# Fitting a minibinder to a DUF4440 protein

The surface this binder covers is made mostly of strands and loops, with a helix along one edge. It offers exposed tryptophan and tyrosine rings, a methionine, and backbone groups available for hydrogen bonding. It belongs to a DUF4440 domain-containing protein from Burkholderiales, and the sequence shown may be one domain of that protein.

Target: MPRPLNEQQAIHALYSRMHRAMVASDTRTLASMLTDDFCLVHMTGYDQPRSEWLAHIESGQMRYHNSVEEDVVVKVDGNKATLRGRNRVNADIWGARGIWPLQLDIDLTLHDGQWLMSGARASTY

Starting binder, 85 residues: MEEIEVTTTEKPFDPKLVAMALRVVQARRNGEEVEAKIIVIYDGKEYEFPFDEEGIKKARELVKELGKKGEKVTVIVKARIRPKQ

Backbone model:
Amino acid sequence: MPRPLNEQQAIHALYSRMHRAMVASDTRTLASMLTDDFCLVHMTGYDQPRSEWLAHIESGQMRYHNSVEEDVVVKVDGNKATLRGRNRVNADIWGARGIWPLQLDIDLTLHDGQWLMSGARASTY
Amino acid sequence: MEEIEVTTTEKPFDPKLVAMALRVVQARRNGEEVEAKIIVIYDGKEYEFPFDEEGIKKARELVKELGKKGEKVTVIVKARIRPKQ
């Protein structure tokens, strides 16, 4: 039986997998990482619902071409955690095309032994 | 000097605001000066907001409220970008 990773390693691995799924436009994998009420808060304050984020990735309205991880900080507190991730992301976001230093501040919660992302806030660093 | 104007009467307008914010971030990181504002037009009247966190929030709330009435709302985002000299 595989032994569980420590919590910080497991959450970091989840973040890395999320970026790979974003680049692959793999919305099925992304959906498996998110709570039902997950929202992505954009730098403008737009609180994008889970369903719209996934739909717009699938349609190509939000296209992630490449993502290079630069820094990840994880803090665990019982059945909750936070992650600050910093990646250089080459993307086309609703017609804005470029490479941005994307910071995601992610909230996570433990559900039946599985860490799920309950929300994310995007900014640049 | 470069001037960028994004006009939309279509929903959803929030993606266009995010796209403009990303363009502004990119311009500022390139050392350019940026002046930007949001103009909401409804029933022949103009409502102007600064293109910053609070102004964008207020503009977004106004557009959402006016959109509930089922009438056409025009949102214009204007940016003036001055290249390095």

Every structure and every gain or loss in binding described here comes from computation, not from measurement. All mutations are in the binder, which meets the target mainly through its first helix. Each design is built on the running best and compared with it, beginning with the starting binder.

## 1. What does A19Y/V25I do to the first helix?

This design is predicted to bind much more weakly. Originally, A19 rests against the target's W94, and V25 against its M43 and T124. With both side chains enlarged, no reliable binding arrangement emerges. Crowding is plausible, but either mutation could be responsible.

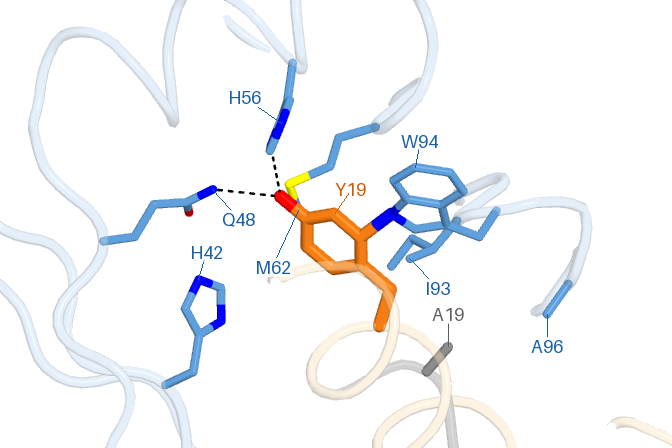
A19Y near target residues I93, W94 and A96, with the old side chain gray, the new one orange and the target's residues blue. Each close-up shows one of several predicted models, with close polar atoms joined by dashes; the description keeps to bonds found in a majority of the models.

## 2. How does the more hydrophobic D14L/A21I/R29F fare?

Much weaker binding is predicted, and the binder cannot be placed with confidence. D14 only grazes the target's Y46, A21 sits against its M43, and R29 lies on its P101 while hydrogen bonding to its Y125 backbone. Phenylalanine's side chain cannot make that bond, which may be part of the cost.

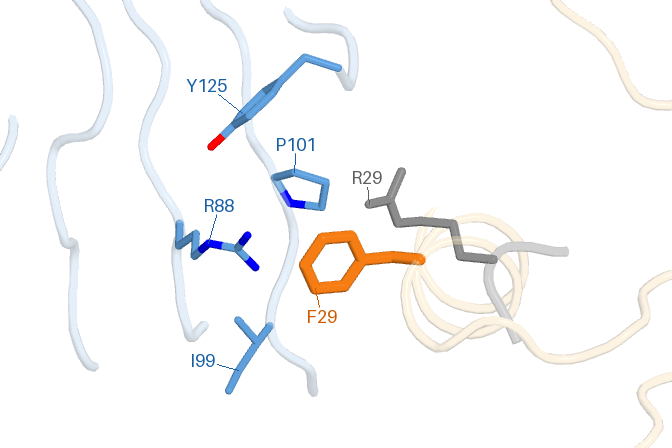
R29F near target residues P101 and Y125.

## 3. What happens when D14F/V18Y adds aromatic rings?

The pair is predicted to bind far more weakly, with no trustworthy model of the complex. D14 lies at the rim, whereas V18 nestles among the target's H42, T44, Y46 and W94. A tyrosine may be too large for that space.

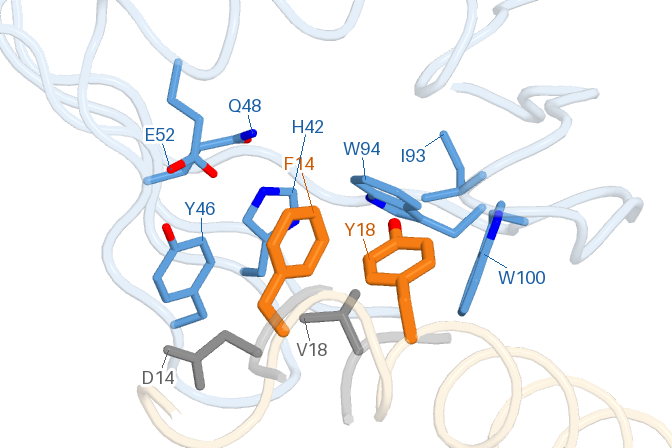
D14F/V18Y near target residues H42, Y46 and W94.

## 4. What does L22F do by itself?

It is predicted to bind much more weakly. L22 fits against the target's M43, I93, A96 and W100, with a backbone hydrogen bond to W100. Phenylalanine keeps M43 and W100 and reaches the target's L102 and T124, but loses I93, A96 and the bond. The binder's V18 and A19 also leave the target's W94, although its K16 arrives there. The ring seems to unseat the helix.

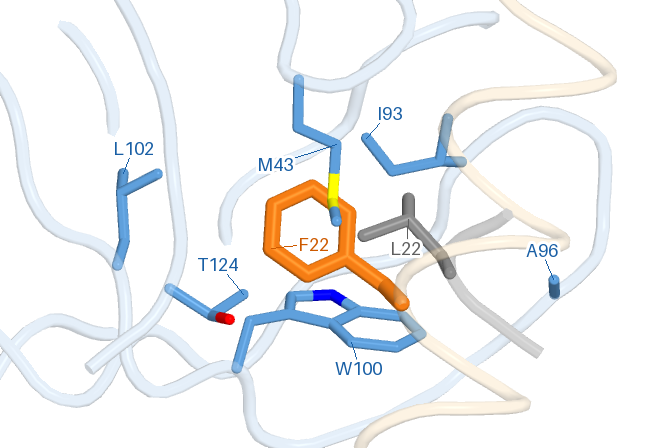
L22F among target residues M43, I93, A96, W100, L102 and T124.

## 5. How does P15K/V18W affect binding?

The design is predicted to bind far more weakly. P15 and V18 both lie against the target's W94, and after their replacement the binder finds no dependable position. Tryptophan may overfill valine's space, though the new lysine could also contribute.

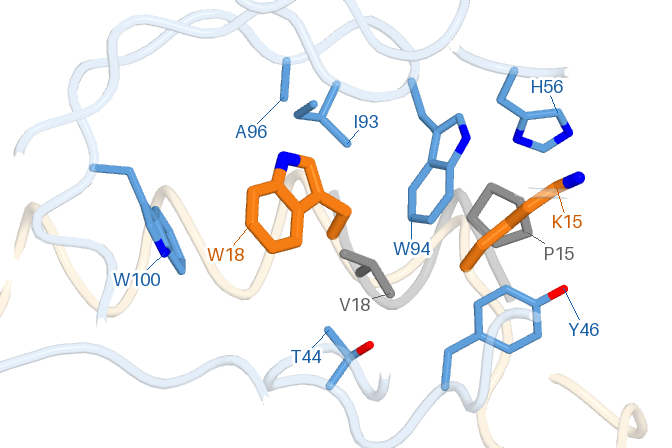
P15K/V18W near target residues T44, Y46 and W94.

## 6. What follows from A19L/L22F/R60L?

Predicted binding is much weaker, and the placement is too uncertain to read new contacts. The mutations alter A19 against the target's W94, L22 against its W100, and R60, in the second helix, against its G45. L22F is costly alone, and its companions do not rescue it.

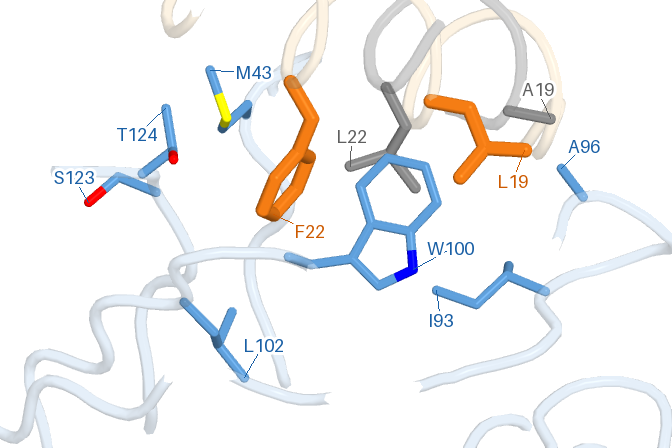
A19L and L22F near target residues M43, I93, A96 and W100.

## 7. What is the effect of A19M/Q26E/R29K?

This combination is predicted to bind much more weakly, again without a convincing complex. It lengthens A19 beside the target's W94, adds a charge where Q26 meets its W100, and replaces the arginine that bonds to its Y125 backbone. Lysine keeps the positive charge but has a different reach. The separate effects cannot be untangled.

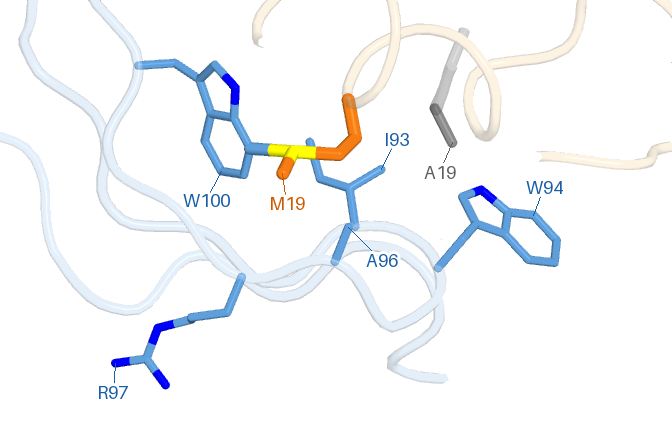
A19M near target residues I93, W94 and A96.

## 8. Where does P15F/L22M/R23T lead?

It is predicted to bind more weakly. F15 extends beyond proline's contact with the target's W94 to its H42, Y46, Q48, E52, H56 and M62. However, M22 loses the target's I93 and A96 and the bond to W100, while T23 loses arginine's hydrogen bond to the target's G95 backbone. The binder shifts, taking its V18 and A19 off W94. A broad new patch apparently does not repay these losses.

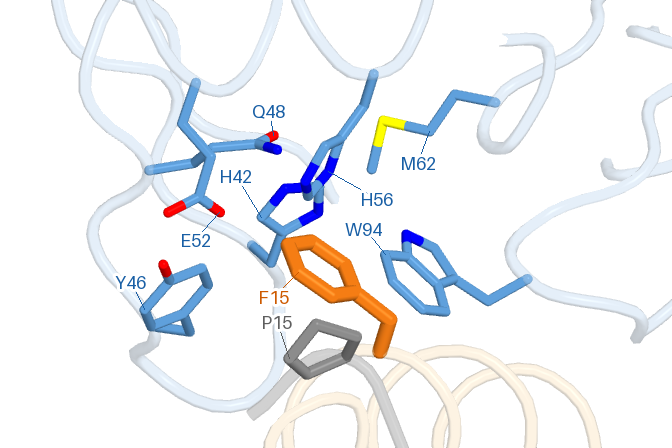
P15F among target residues H42, Y46, E52, H56 and W94.

## 9. What difference does V18I make?

With this one extra carbon, the binder is predicted to bind more weakly. Valine touches the target's H42, T44, Y46 and W94, but isoleucine retains only H42. Since the chemistry is so similar, shape is the likely cause.

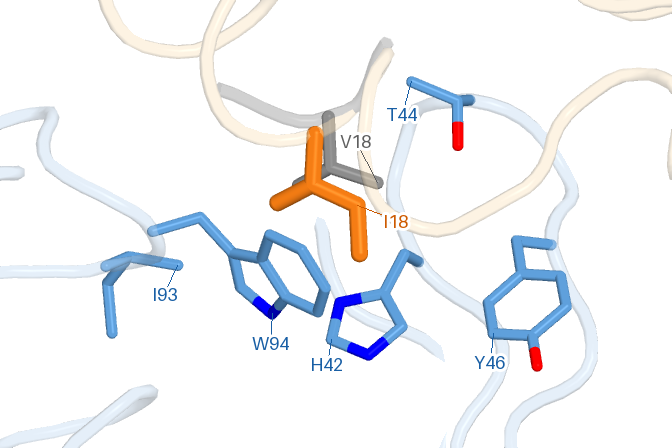
V18I among target residues H42, T44, Y46 and W94.

## 10. What happens when V18G removes the side chain?

The design is predicted to bind far more weakly, and no reliable complex forms in the model. Glycine leaves nothing to fill the space between the target's H42, Y46 and W94, and it also tends to loosen helices. Together with V18I, this suggests a site closely matched to valine.

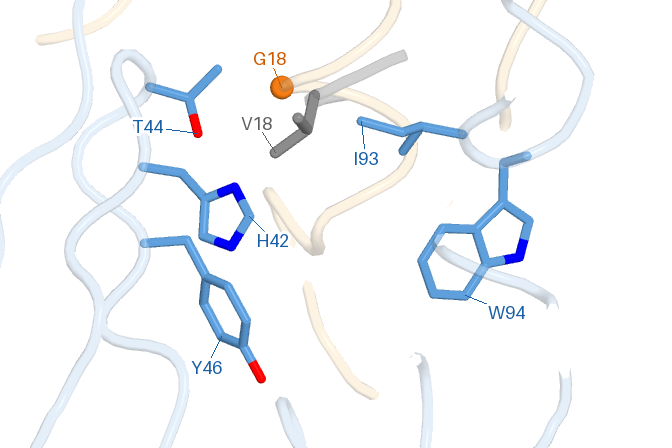
V18G among target residues H42, T44, Y46 and W94.

## 11. What does D14N do on its own?

It is predicted to bind more tightly and becomes the running best. Asparagine, like aspartate, only brushes the target's Y46, so direct contact does not explain the gain. Farther along, the binder's Q26 now hydrogen bonds to the target's R97 backbone. Removing the charge while keeping a small polar side chain may let the helix settle differently.

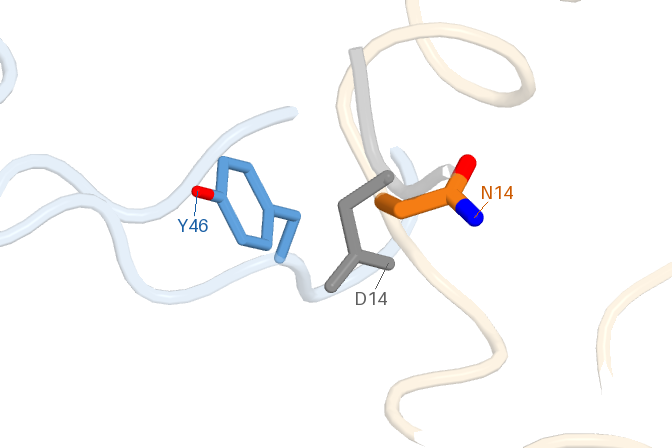
D14N beside target residue Y46.

## 12. How does F13L/Q26N/K78E compare?

The prediction is that it binds more weakly than the running best. The loop residue F13 lies on the target's T44 and Y46, whereas leucine reaches only its G45. N26 trades the bond to the target's R97 backbone for bonds to its I99 backbone and W100. Position 78 has no lasting contact either way. The new bonds may not make up for the lost ring and the R97 bond.

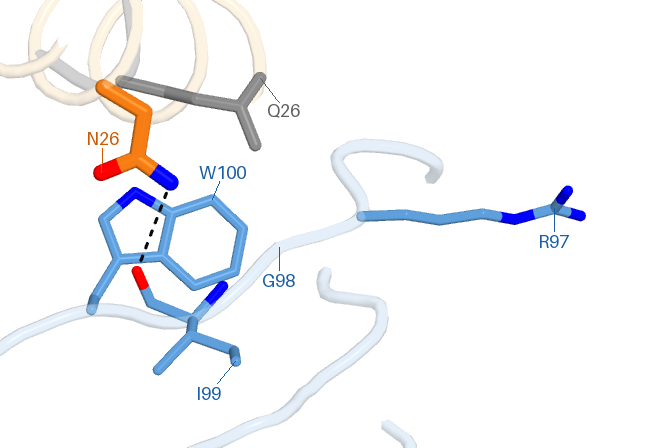
Q26N near target residues R97, I99 and W100.

## 13. What comes of F13I/R60M?

This pair is predicted to bind more weakly. I13 gives up phenylalanine's contacts with the target's T44 and Y46, and M60 merely skims its T44 where arginine rested on its G45. Both mutations thin the contact with the same stretch of target, so either may matter.

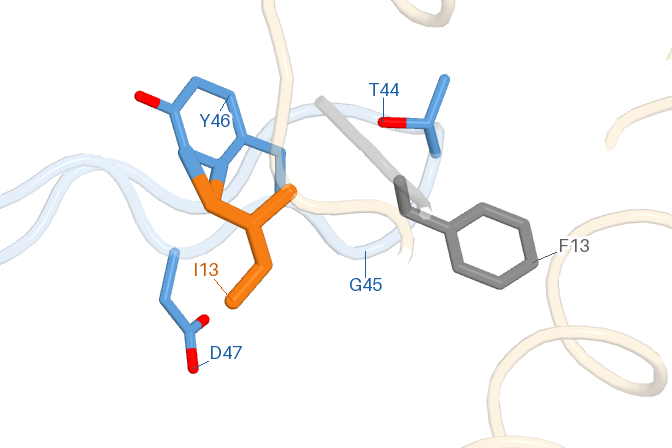
F13I near target residues T44, G45 and Y46.

## 14. How does A21G/L22I change the prediction?

It points to much weaker binding, with no credible placement of the binder. Glycine removes the methyl group that meets the target's M43. Isoleucine branches closer to the backbone than leucine and may fit poorly among the target's I93, A96 and W100. Both substitutions also tend to make a helix less stable.

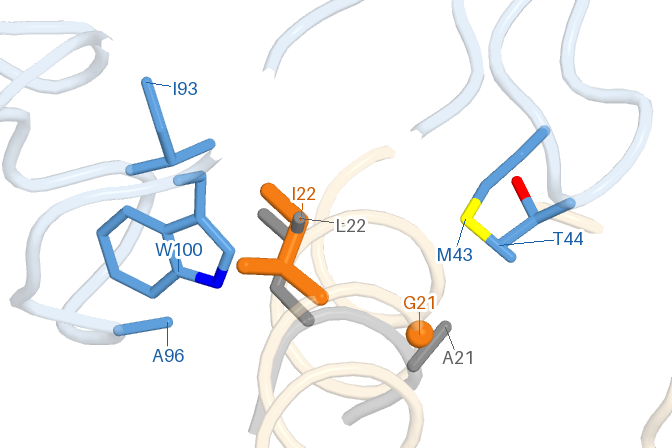
A21G/L22I near target residues M43, I93, A96 and W100.

## 15. What does P15I/L17M/L22K do?

The design is predicted to bind far more weakly. I15 keeps the target's W94 and trades its Y46 for H42, H56 and M62, while position 17 still only grazes the target's T44. K22 loses the target's A96 and the bond to W100, and brings a charge to a hydrophobic patch. The binder's V18 and A19 come off W94, as they do with F22 and M22, suggesting that leucine helps seat the helix.

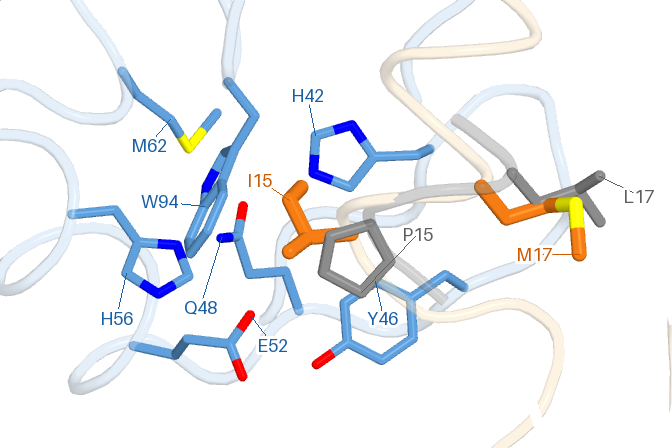
P15I and L17M near target residues H42, Y46, H56, M62 and W94.

## 16. How does V18K/R29I fare?

Far weaker binding is predicted, and the binder's position becomes uncertain. Lysine is long and charged where compact valine sits among the target's H42, Y46 and W94. Isoleucine cannot reproduce arginine's side-chain hydrogen bonding near the target's Y125. Either change could account for the result.

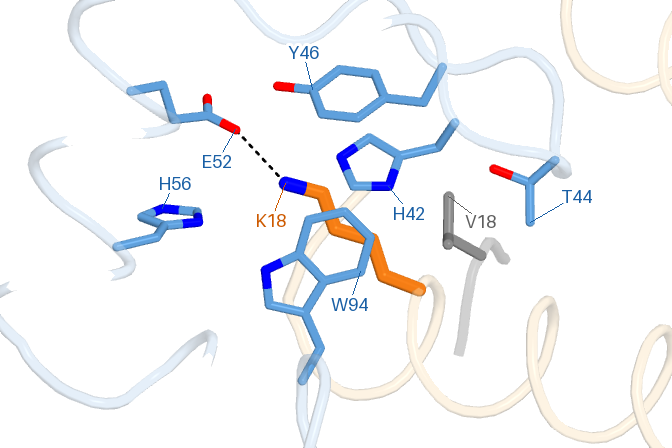
V18K among target residues H42, T44, Y46 and W94.

## 17. What is the effect of I4L/E48V/G67A?

This design is predicted to bind more tightly, so all three mutations join D14N in the running best. None of these positions touches the target steadily, before or after, so contacts offer no explanation. Valine suits a strand such as the one holding position 48, and alanine suits the second helix at 67. A steadier binder fold is therefore one possibility.

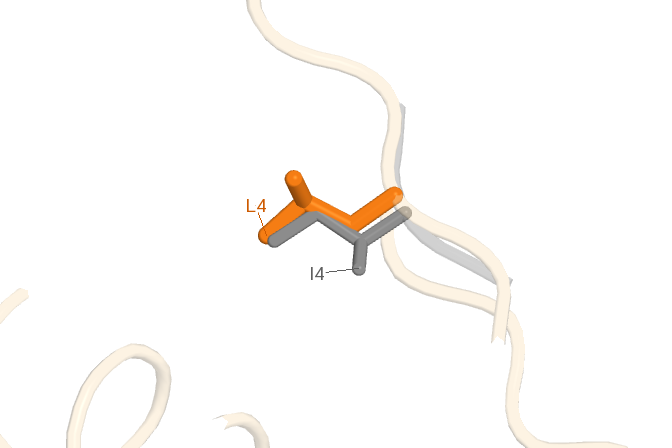
I4L, with no target residue close enough to be drawn.

## 18. What happens with P15Q/Y47H?

The pair is predicted to bind more tightly and is carried forward. Q15 keeps proline's contacts with the target's Y46 and W94 and adds hydrogen bonds to its Y46 and E52, although the binder's F13 and V18 lose touch with the target's T44. Position 47 stays off the interface. Glutamine's amide seems well suited to this partly polar edge, but a contribution from Y47H cannot be excluded.

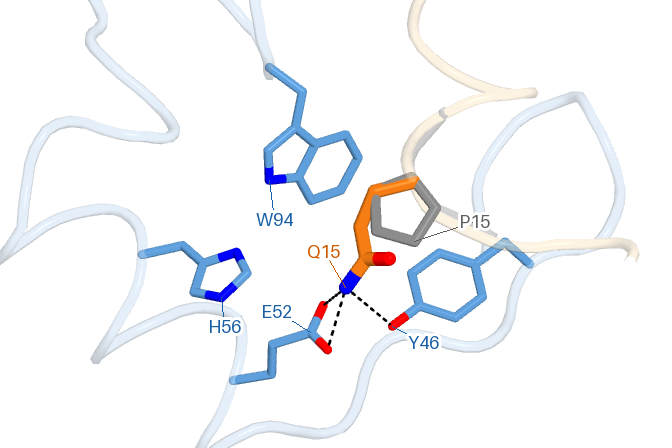
P15Q near target residues Y46, E52, H56 and W94.

## What this target wants from a binder

The best design overall carries I4L/D14N/P15Q/Y47H/E48V/G67A. It is predicted to bind much more tightly than the starting binder, and its interface is modelled with confidence.

Best design: MEELEVTTTEKPFNQKLVAMALRVVQARRNGEEVEAKIIVIYDGKEHVFPFDEEGIKKARELVKELAKKGEKVTVIVKARIRPKQ

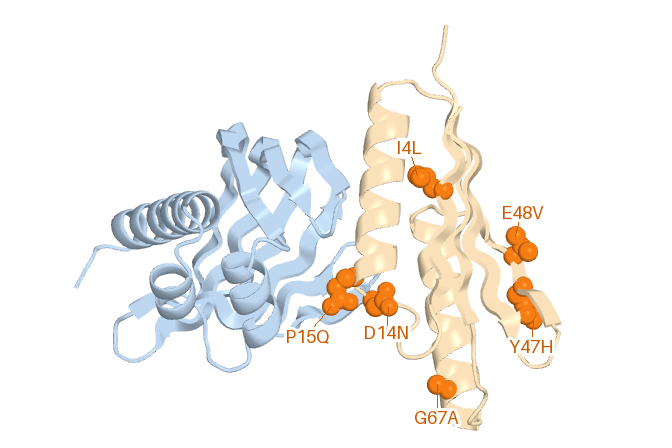
The whole final complex, with the target pale blue, the binder pale orange and the side chains that differ from the start as orange spheres.

The predictions favor a helix with closely fitted hydrophobic side chains at its center. The clearest cases are the binder's V18, against the target's H42, Y46 and W94, and its L22, against the target's M43, I93, A96 and W100. The binder's A19, A21 and V25 complete this face. They are probably best kept small, though none is tested alone.

Around that center, the predictions favor hydrogen-bonding side chains. The binder's Q15 reaches the target's Y46 and E52, while its Q26, R29 and R60 bond to the target's backbone at R97, Y125 and T44, respectively. Neutral asparagine is preferred to aspartate at binder position 14, and F13 appears worth keeping.

The changes to avoid, on these predictions, are adding bulk or charge at the center of the helix, cutting it back to glycine, and trading its fit for extra contacts elsewhere.